The target is a DUF302 domain-containing protein from Actinomycetes.

Target sequence: MAIEYVLRTALERHIINTRRHFTDVIGDIRAEIDARETTGGQVDRLVLARCGEVDPDRATALAPGVSRLVRLVLDKPSTTAELARTLPDVGLYCPVSILVQQITDGGTRLSYDSVASAIAVHQDEAATAVAQSFDAEILEMLRRIADRD

Starting nanobody, numbered sequentially along the chain: QVQLQESGGGLVQPGGSLRLSCAASGFTSDGAYLNWVRQAPGEGREWVSSIFLWLRFTYYADSVKGRFTIARDNVKNTLYLLMDSLKSDDTAVYYCARTRSMRGAERGLADSWGQGTQVTVSS

In silico complex, binder last:
Amino acid sequence: MAIEYVLRTALERHIINTRRHFTDVIGDIRAEIDARETTGGQVDRLVLARCGEVDPDRATALAPGVSRLVRLVLDKPSTTAELARTLPDVGLYCPVSILVQQITDGGTRLSYDSVASAIAVHQDEAATAVAQSFDAEILEMLRRIADRD
Amino acid sequence: QVQLQESGGGLVQPGGSLRLSCAASGFTSDGAYLNWVRQAPGEGREWVSSIFLWLRFTYYADSVKGRFTIARDNVKNTLYLLMDSLKSDDTAVYYCARTRSMRGAERGLADSWGQGTQVTVSS
Repeated sequence: MAIEYVLRTALERHIINTRRHFTDVIGDIRAEIDARETTGGQVDRLVLARCGEVDPDRATALAPGVSRLVRLVLDKPSTTAELARTLPDVGLYCPVSILVQQITDGGTRLSYDSVASAIAVHQDEAATAVAQSFDAEILEMLRRIADRD
Repeated sequence: QVQLQESGGGLVQPGGSLRLSCAASGFTSDGAYLNWVRQAPGEGREWVSSIFLWLRFTYYADSVKGRFTIARDNVKNTLYLLMDSLKSDDTAVYYCARTRSMRGAERGLADSWGQGTQVTVSS
């Protein structure tokens, strides 16, 4: 007999709007990740796991006012593996997604759901602290990119 | 080090077509753009078209939209500009250029330039 449980969590979605050009923002995210790979050493660093454009016809239908949509999938392998040992359902949230949206009037929107908020329902203080540090690294990068001239 | 060499220019009648090529070597895909920029005699450089190398997003100046197509052959590592419905105003030296941003491309602030290829549209 199958048994189902429902867990509710309140996600924190960070939305950052910038006037910067869509592909310049995407390119800067890639460059930041590449720079961190050389600086952060070989143990645990932020990596780009996947990237791809959502079909433009689908993106336009889902979000009027958005002409293009790119999903960037980022990981920090040792950190997310550590979280997964404690909370295996972290696999639902990591690797994380950043949505980059080209706004029809110009400019770019970045969207990111924090891992800490996604796992808060488990009330694991140590795992939450690790997730908060990971979220801070991503958000500090995105804010810096968004604020460039 | 990025090295760019254009070819395919020539003389063509108005309404004609031409394909420019840019052989590219030594570049990275870390969010860079390859661009076509043109310069008519006695005028400044005018941005024509760009391709974002990482994800194949393309951009065009209003003056060439619908007439020009930028494309890249990843196997041959070659950039193309397919020019249709050519006008006398398209007469220029066409340069292939690498930039790090669209703002840089539009301002002609490239970190690498080819030597250019002449396109002449005359009746």

All structures and outcomes here are computational predictions, judged at the binding interface rather than measured.

## Round 1

Problem: With W54Q, does the binder become less sticky toward the target?

Solution: Yes, it is predicted to be far less sticky than the parent, meaning the best design so far, which is kept until a variant beats it. Trp54, in the binder's CDR2 loop, lies against target Ile26, Arg30, Leu48, Cys51 and Leu72. Glutamine yields no reliable pose, probably because a smaller, polar side chain cannot cover this largely hydrophobic patch.

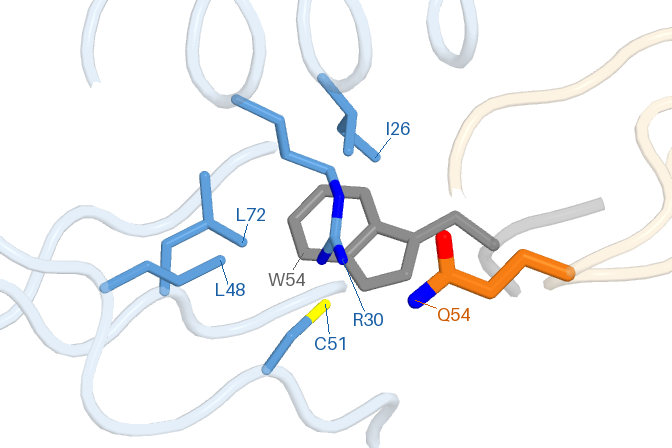
W54Q, with the old side chain grey, the new one orange, and target Ile26, Arg30, Leu48, Cys51 and Leu72 blue. In every panel, a dashed line is a polar contact in that particular model; a bond that most other predictions lack is treated as absent in the text.

## Round 2

Problem: How does F52H stack up against the parent on binding?

Solution: It is predicted to fall far behind. Binder Phe52 rests on target Thr23, Ile26 and Gly27, along a helix. Histidine keeps a ring, yet the binder cannot be placed with confidence, suggesting that this ring is too polar or too small.

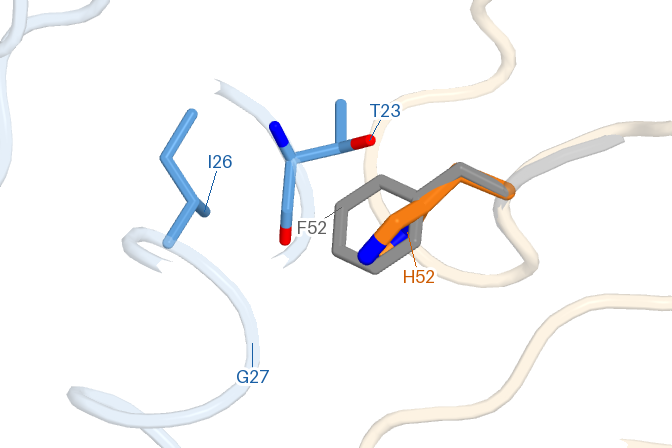
F52H overlaid on the parent's pose, beside target Thr23, Ile26 and Gly27.

## Round 3

Problem: What does F52N+M102Q do to complex formation?

Solution: Complex formation is predicted to be strongly disfavoured. The binder gives up both the Phe52 ring and the Met102 side chain, which sits against target His21, and no dependable pose remains. Both replacements are polar amides, and their effects cannot be separated.

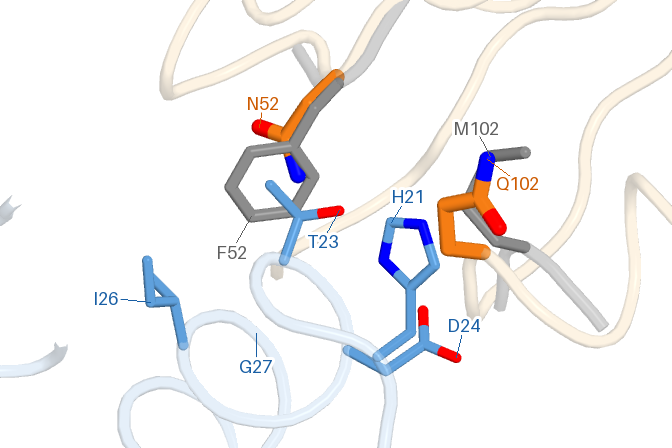
F52N+M102Q on the parent's pose, with target His21, Thr23, Asp24, Ile26 and Gly27.

## Round 4

Problem: Does Y33N+F57E favour or disfavour binding?

Solution: It strongly disfavours predicted binding, leaving the pose uncertain. Binder Tyr33 hydrogen-bonds to target Thr23 and Asp24, while binder Phe57 contacts target Phe22, Thr23, Glu53, Arg68 and Val70. Asparagine may be too short for those bonds, and glutamate would bring a charge near hydrophobic residues and another acid.

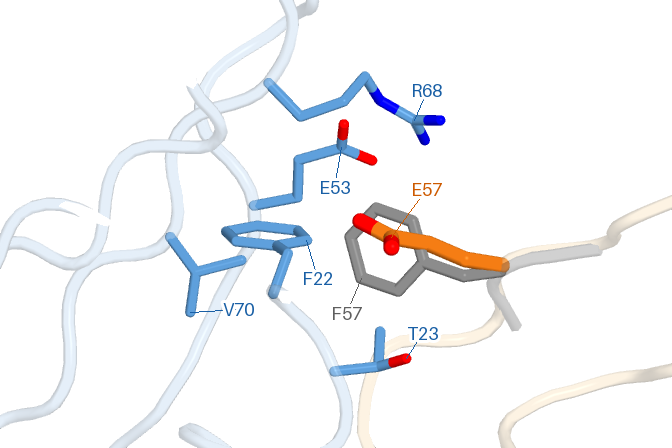
F57E on the parent's pose, with target Phe22, Thr23, Glu53, Arg68 and Val70.

## Round 5

Problem: In short, what is the expected effect of W54P on binding?

Solution: It is expected to diminish binding greatly, and no convincing complex emerges. Proline probably cannot span the target patch around Ile26 and Arg30 as tryptophan does, and its constrained backbone may also distort CDR2.

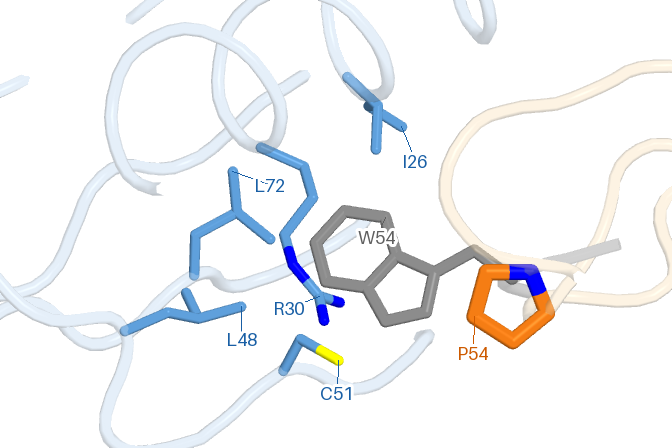
W54P on the parent's pose, with target Ile26, Arg30, Leu48, Cys51 and Leu72.

## Round 6

Problem: Does W54V+R103N make the binder less sticky?

Solution: Yes, it is modelled as far less sticky, with no trustworthy pose. Valine is hydrophobic but probably too small to replace binder Trp54. The mutation of binder Arg103, which hydrogen-bonds to the backbone of target Asp149, may also contribute.

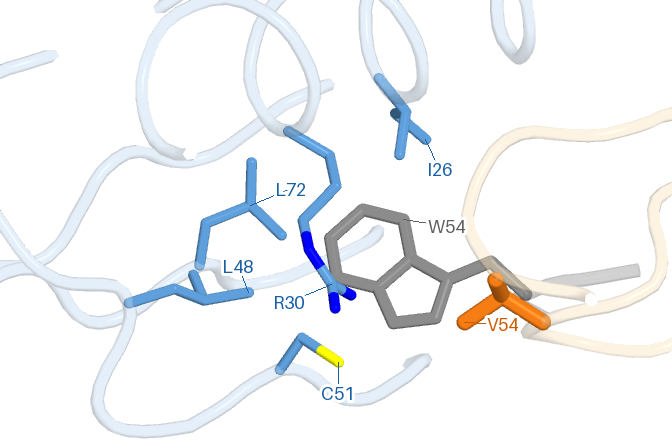
W54V on the parent's pose, with target Ile26, Arg30, Leu48, Cys51 and Leu72.

## Round 7

Problem: How does W54Y compare with the parent on binding?

Solution: It is predicted to be roughly level, so the parent stays. Binder Tyr54 still meets target Ile26, Arg30 and Cys51 but loses Leu48 and Leu72, while binder Leu55 picks up a contact with target Cys51. Set beside glutamine, proline and valine, this suggests that a large aromatic ring is what matters.

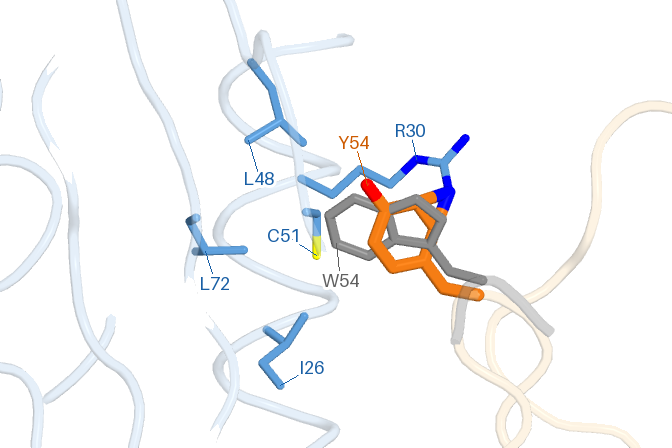
W54Y beside target Ile26, Arg30, Leu48, Cys51 and Leu72.

## Round 8

Problem: What outcome do you predict for complex formation with F52I?

Solution: Complex formation is predicted to be strongly disfavoured, and the binder finds no reliable placement. Since isoleucine and histidine both fare badly, the target helix around Gly27 seems to call for a side chain that is both flat and nonpolar.

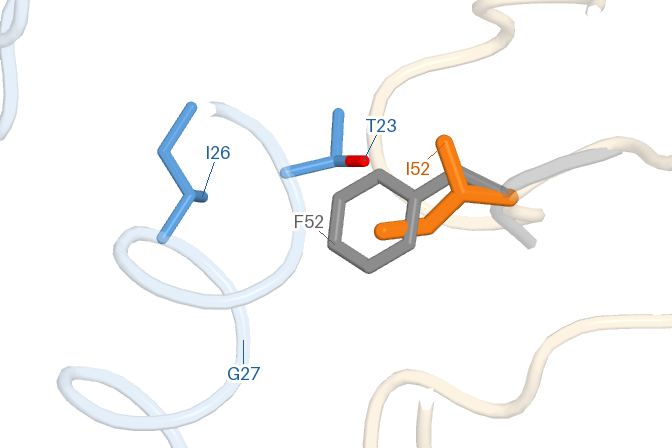
F52I on the parent's pose, with target Thr23, Ile26 and Gly27.

## Round 9

Problem: Is binding favoured or disfavoured by Y33L+F57E?

Solution: Predicted binding is strongly disfavoured, with no credible pose. Leucine cannot make the side-chain hydrogen bonds that binder Tyr33 forms with target Thr23 and Asp24, and glutamate again replaces the binder's Phe57 ring. Either loss, or both, could be responsible.

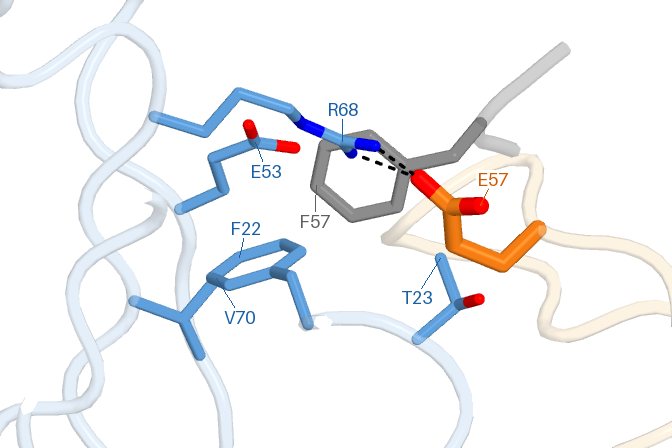
F57E near target Phe22, Thr23, Glu53, Arg68 and Val70.

## Round 10

Problem: Briefly, how is Y33N+S101E expected to affect binding?

Solution: It is expected to diminish binding greatly, and the pose is unresolved. Binder Ser101 only grazes target Asp24, but a glutamate there might repel that acid, just as Tyr33's hydrogen bonds to it are removed.

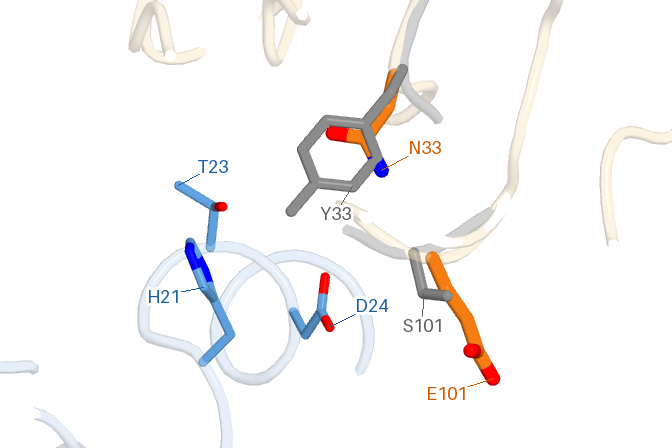
Y33N+S101E on the parent's pose, with target His21, Thr23 and Asp24.

## Round 11

Problem: With G104E+E106H, does the binder become less sticky?

Solution: No, it is predicted to be stickier, and this variant becomes the parent. Neither of these binder CDR3 positions touches the target consistently, before or after. The contacts do not explain the gain, and neither mutation can be credited alone.

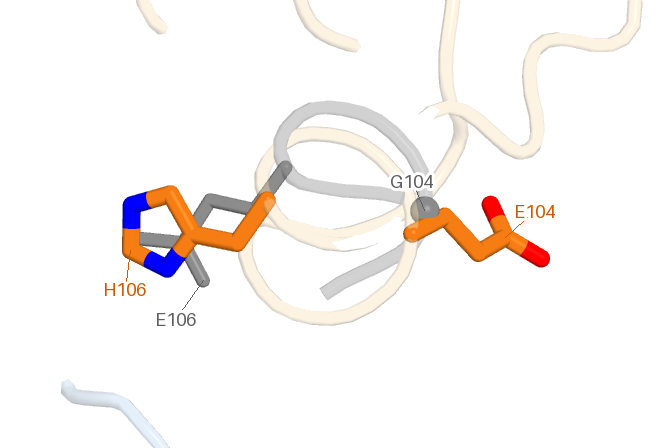
G104E+E106H, with no target residue near enough to draw.

## Round 12

Problem: How does Y33T+R103K stack up against the parent?

Solution: Its predicted binding falls behind. Binder Arg103 only brushes target Asp24 and Asp149 in this parent, whereas Lys103 hydrogen-bonds to both. However, binder Thr33 loses the tyrosine's bonds to target Thr23 and Asp24. Binder Phe52 also leaves target Gly27, and binder Tyr59 shifts its hydrogen bond from target Thr23 to target Gln102. The losses along the helix appear to outweigh the gains.

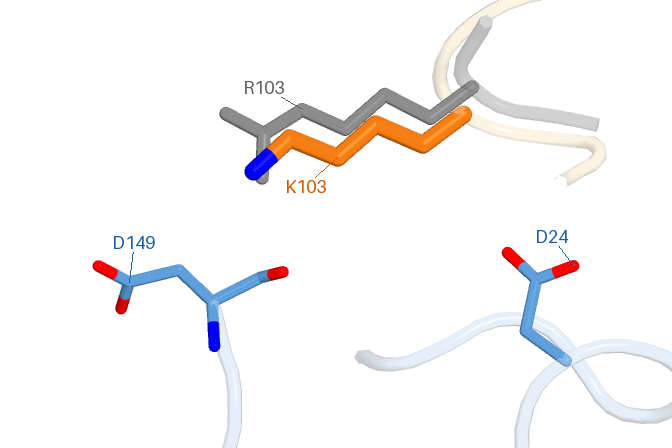
R103K beside target Asp24 and Asp149.

## Round 13

Problem: What does H106R do to complex formation?

Solution: It is predicted to leave complex formation about the same, and is not kept. Binder His106 has no lasting target contact, and arginine only skims target His21, apparently too lightly to matter.

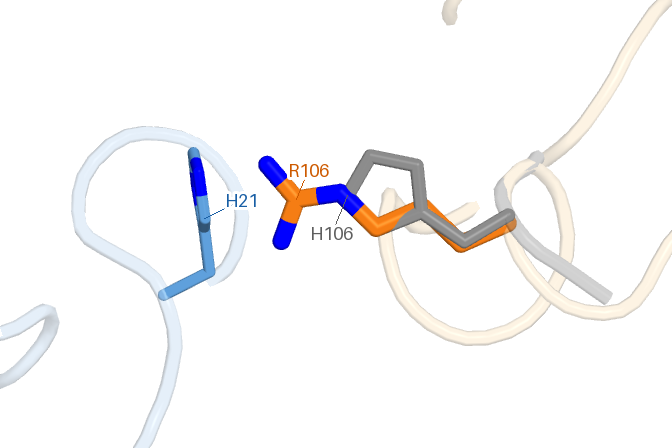
H106R near target His21.

## Round 14

Problem: Does G108V favour or disfavour binding?

Solution: It is predicted to do neither, so the parent stays. Neither glycine nor valine at binder position 108 steadily engages the target, so the added hydrophobic bulk probably has nothing there to cover.

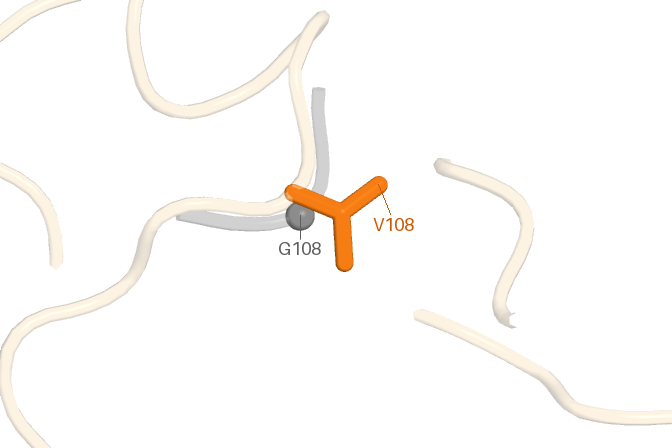
G108V, with no target residue close enough to show.

## Round 15

Problem: What is the expected effect of Y33N+F52K on binding?

Solution: It is expected to diminish binding greatly, with no dependable pose. The binder loses two rings that meet target Thr23, and lysine would put a charge where a nonpolar face seems preferred. Each mutation's share is unknown.

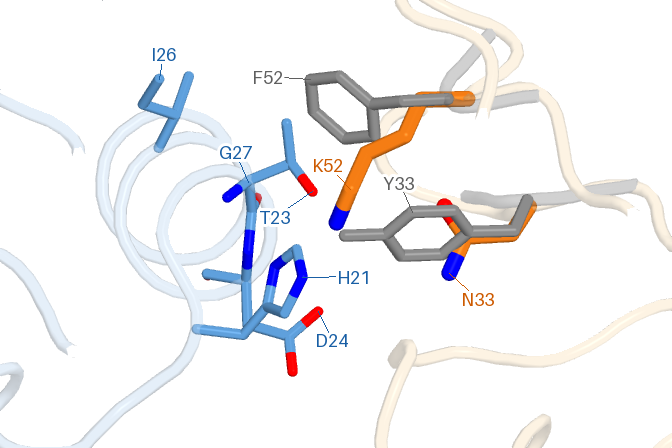
Y33N+F52K on the parent's pose, with target His21, Thr23, Asp24, Ile26 and Gly27.

## Round 16

Problem: Does G31S+G108V make the binder less sticky?

Solution: No, it is predicted to be about equally sticky, and is not carried forward. Binder Gly31 only grazes target Gly27, whereas Ser31 settles against it. Binder Val108 again makes no steady contact, and binder Tyr59 loses its packing against target His21. These changes may be minor or may cancel.

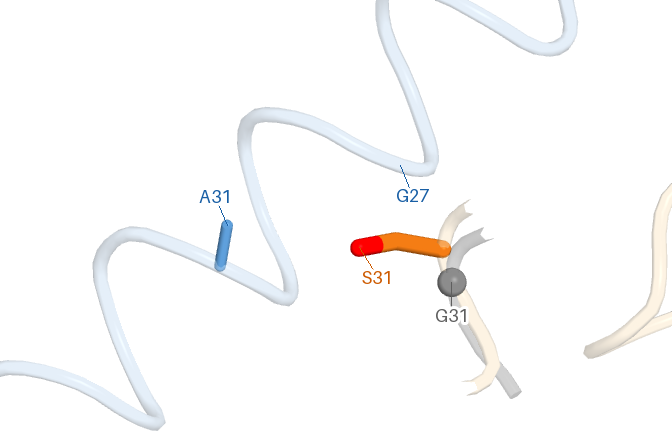
G31S beside target Gly27 and Ala31.

## Round 17

Problem: How does R56G compare with the parent on binding?

Solution: It is predicted to be roughly level, and the parent stays. Although binder position 56 lies between contacting residues in CDR2, neither arginine nor glycine holds on to the target, so the side chain seems dispensable.

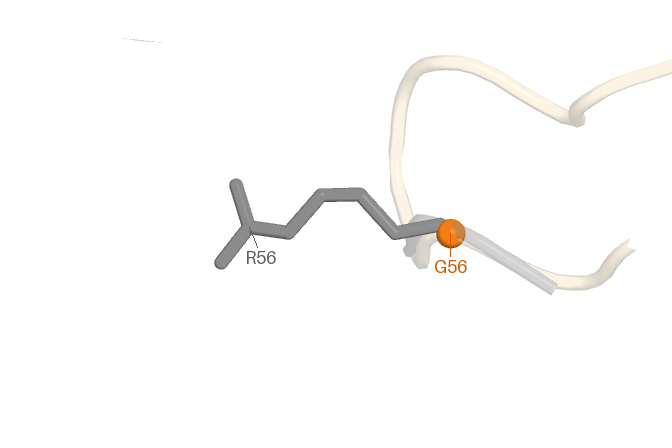
R56G, with no target residue near enough to draw.

## Round 18

Problem: What outcome do you predict for complex formation with G31I?

Solution: Complex formation is predicted to be strongly favoured, and this variant becomes the parent. Where glycine hardly reaches target Gly27, binder Ile31 lies across target Gly27, Arg30 and Ala31. Small glycine and alanine residues leave room on a helix, which isoleucine probably fills better than serine does. The backbone of binder Thr58 also gains a hydrogen bond to target Arg68. The improvement comes even though binder Phe52 loses target Ile26 and Gly27, and binder Trp54 loses target Cys51.

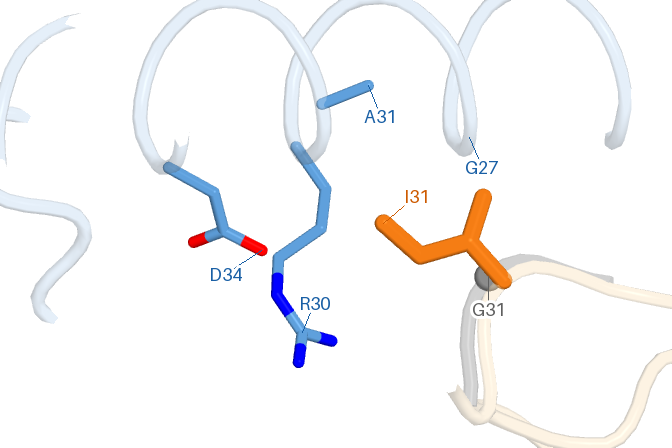
G31I beside target Gly27, Arg30, Ala31 and Asp34.

## What the target wants

The best design carries G31I+G104E+E106H. It is predicted to bind far better than the starting nanobody, with moderate confidence in the modelled interface.

Final sequence: QVQLQESGGGLVQPGGSLRLSCAASGFTSDIAYLNWVRQAPGEGREWVSSIFLWLRFTYYADSVKGRFTIARDNVKNTLYLLMDSLKSDDTAVYYCARTRSMREAHRGLADSWGQGTQVTVSS

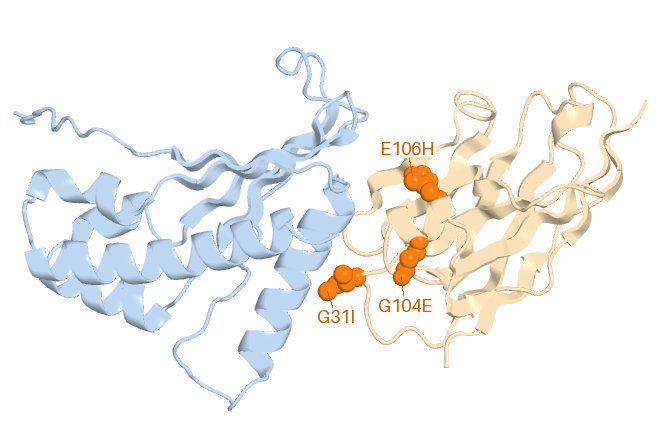
The final complex, with the target pale blue, the binder pale orange and the mutated side chains as orange spheres.

The predictions favour a binder that covers the target helix from Phe22 to Ala31 with aromatic and hydrophobic side chains. Single mutations point to a bulky hydrophobic residue such as isoleucine at binder position 31, a nonpolar ring at 52, and tryptophan or tyrosine at 54. They also favour keeping binder Tyr33, bonded to target Thr23 and Asp24, and binder Phe57, against target Phe22, Thr23, Arg68 and Val70, though that evidence comes only from paired mutations.

Around this core, binder Asp30 forms a salt bridge with target Arg30, and binder Tyr59, Met102 and Arg103 meet target Thr23, His21 and Asp149, respectively. Binder Glu104 and His106 are favoured as a pair for unclear reasons, while positions 56 and 108 tolerate the mutations tried. The predictions argue against small or non-aromatic residues at 54, polar or aliphatic ones at 52 and, less certainly, shortening Tyr33 or placing an acid at 57.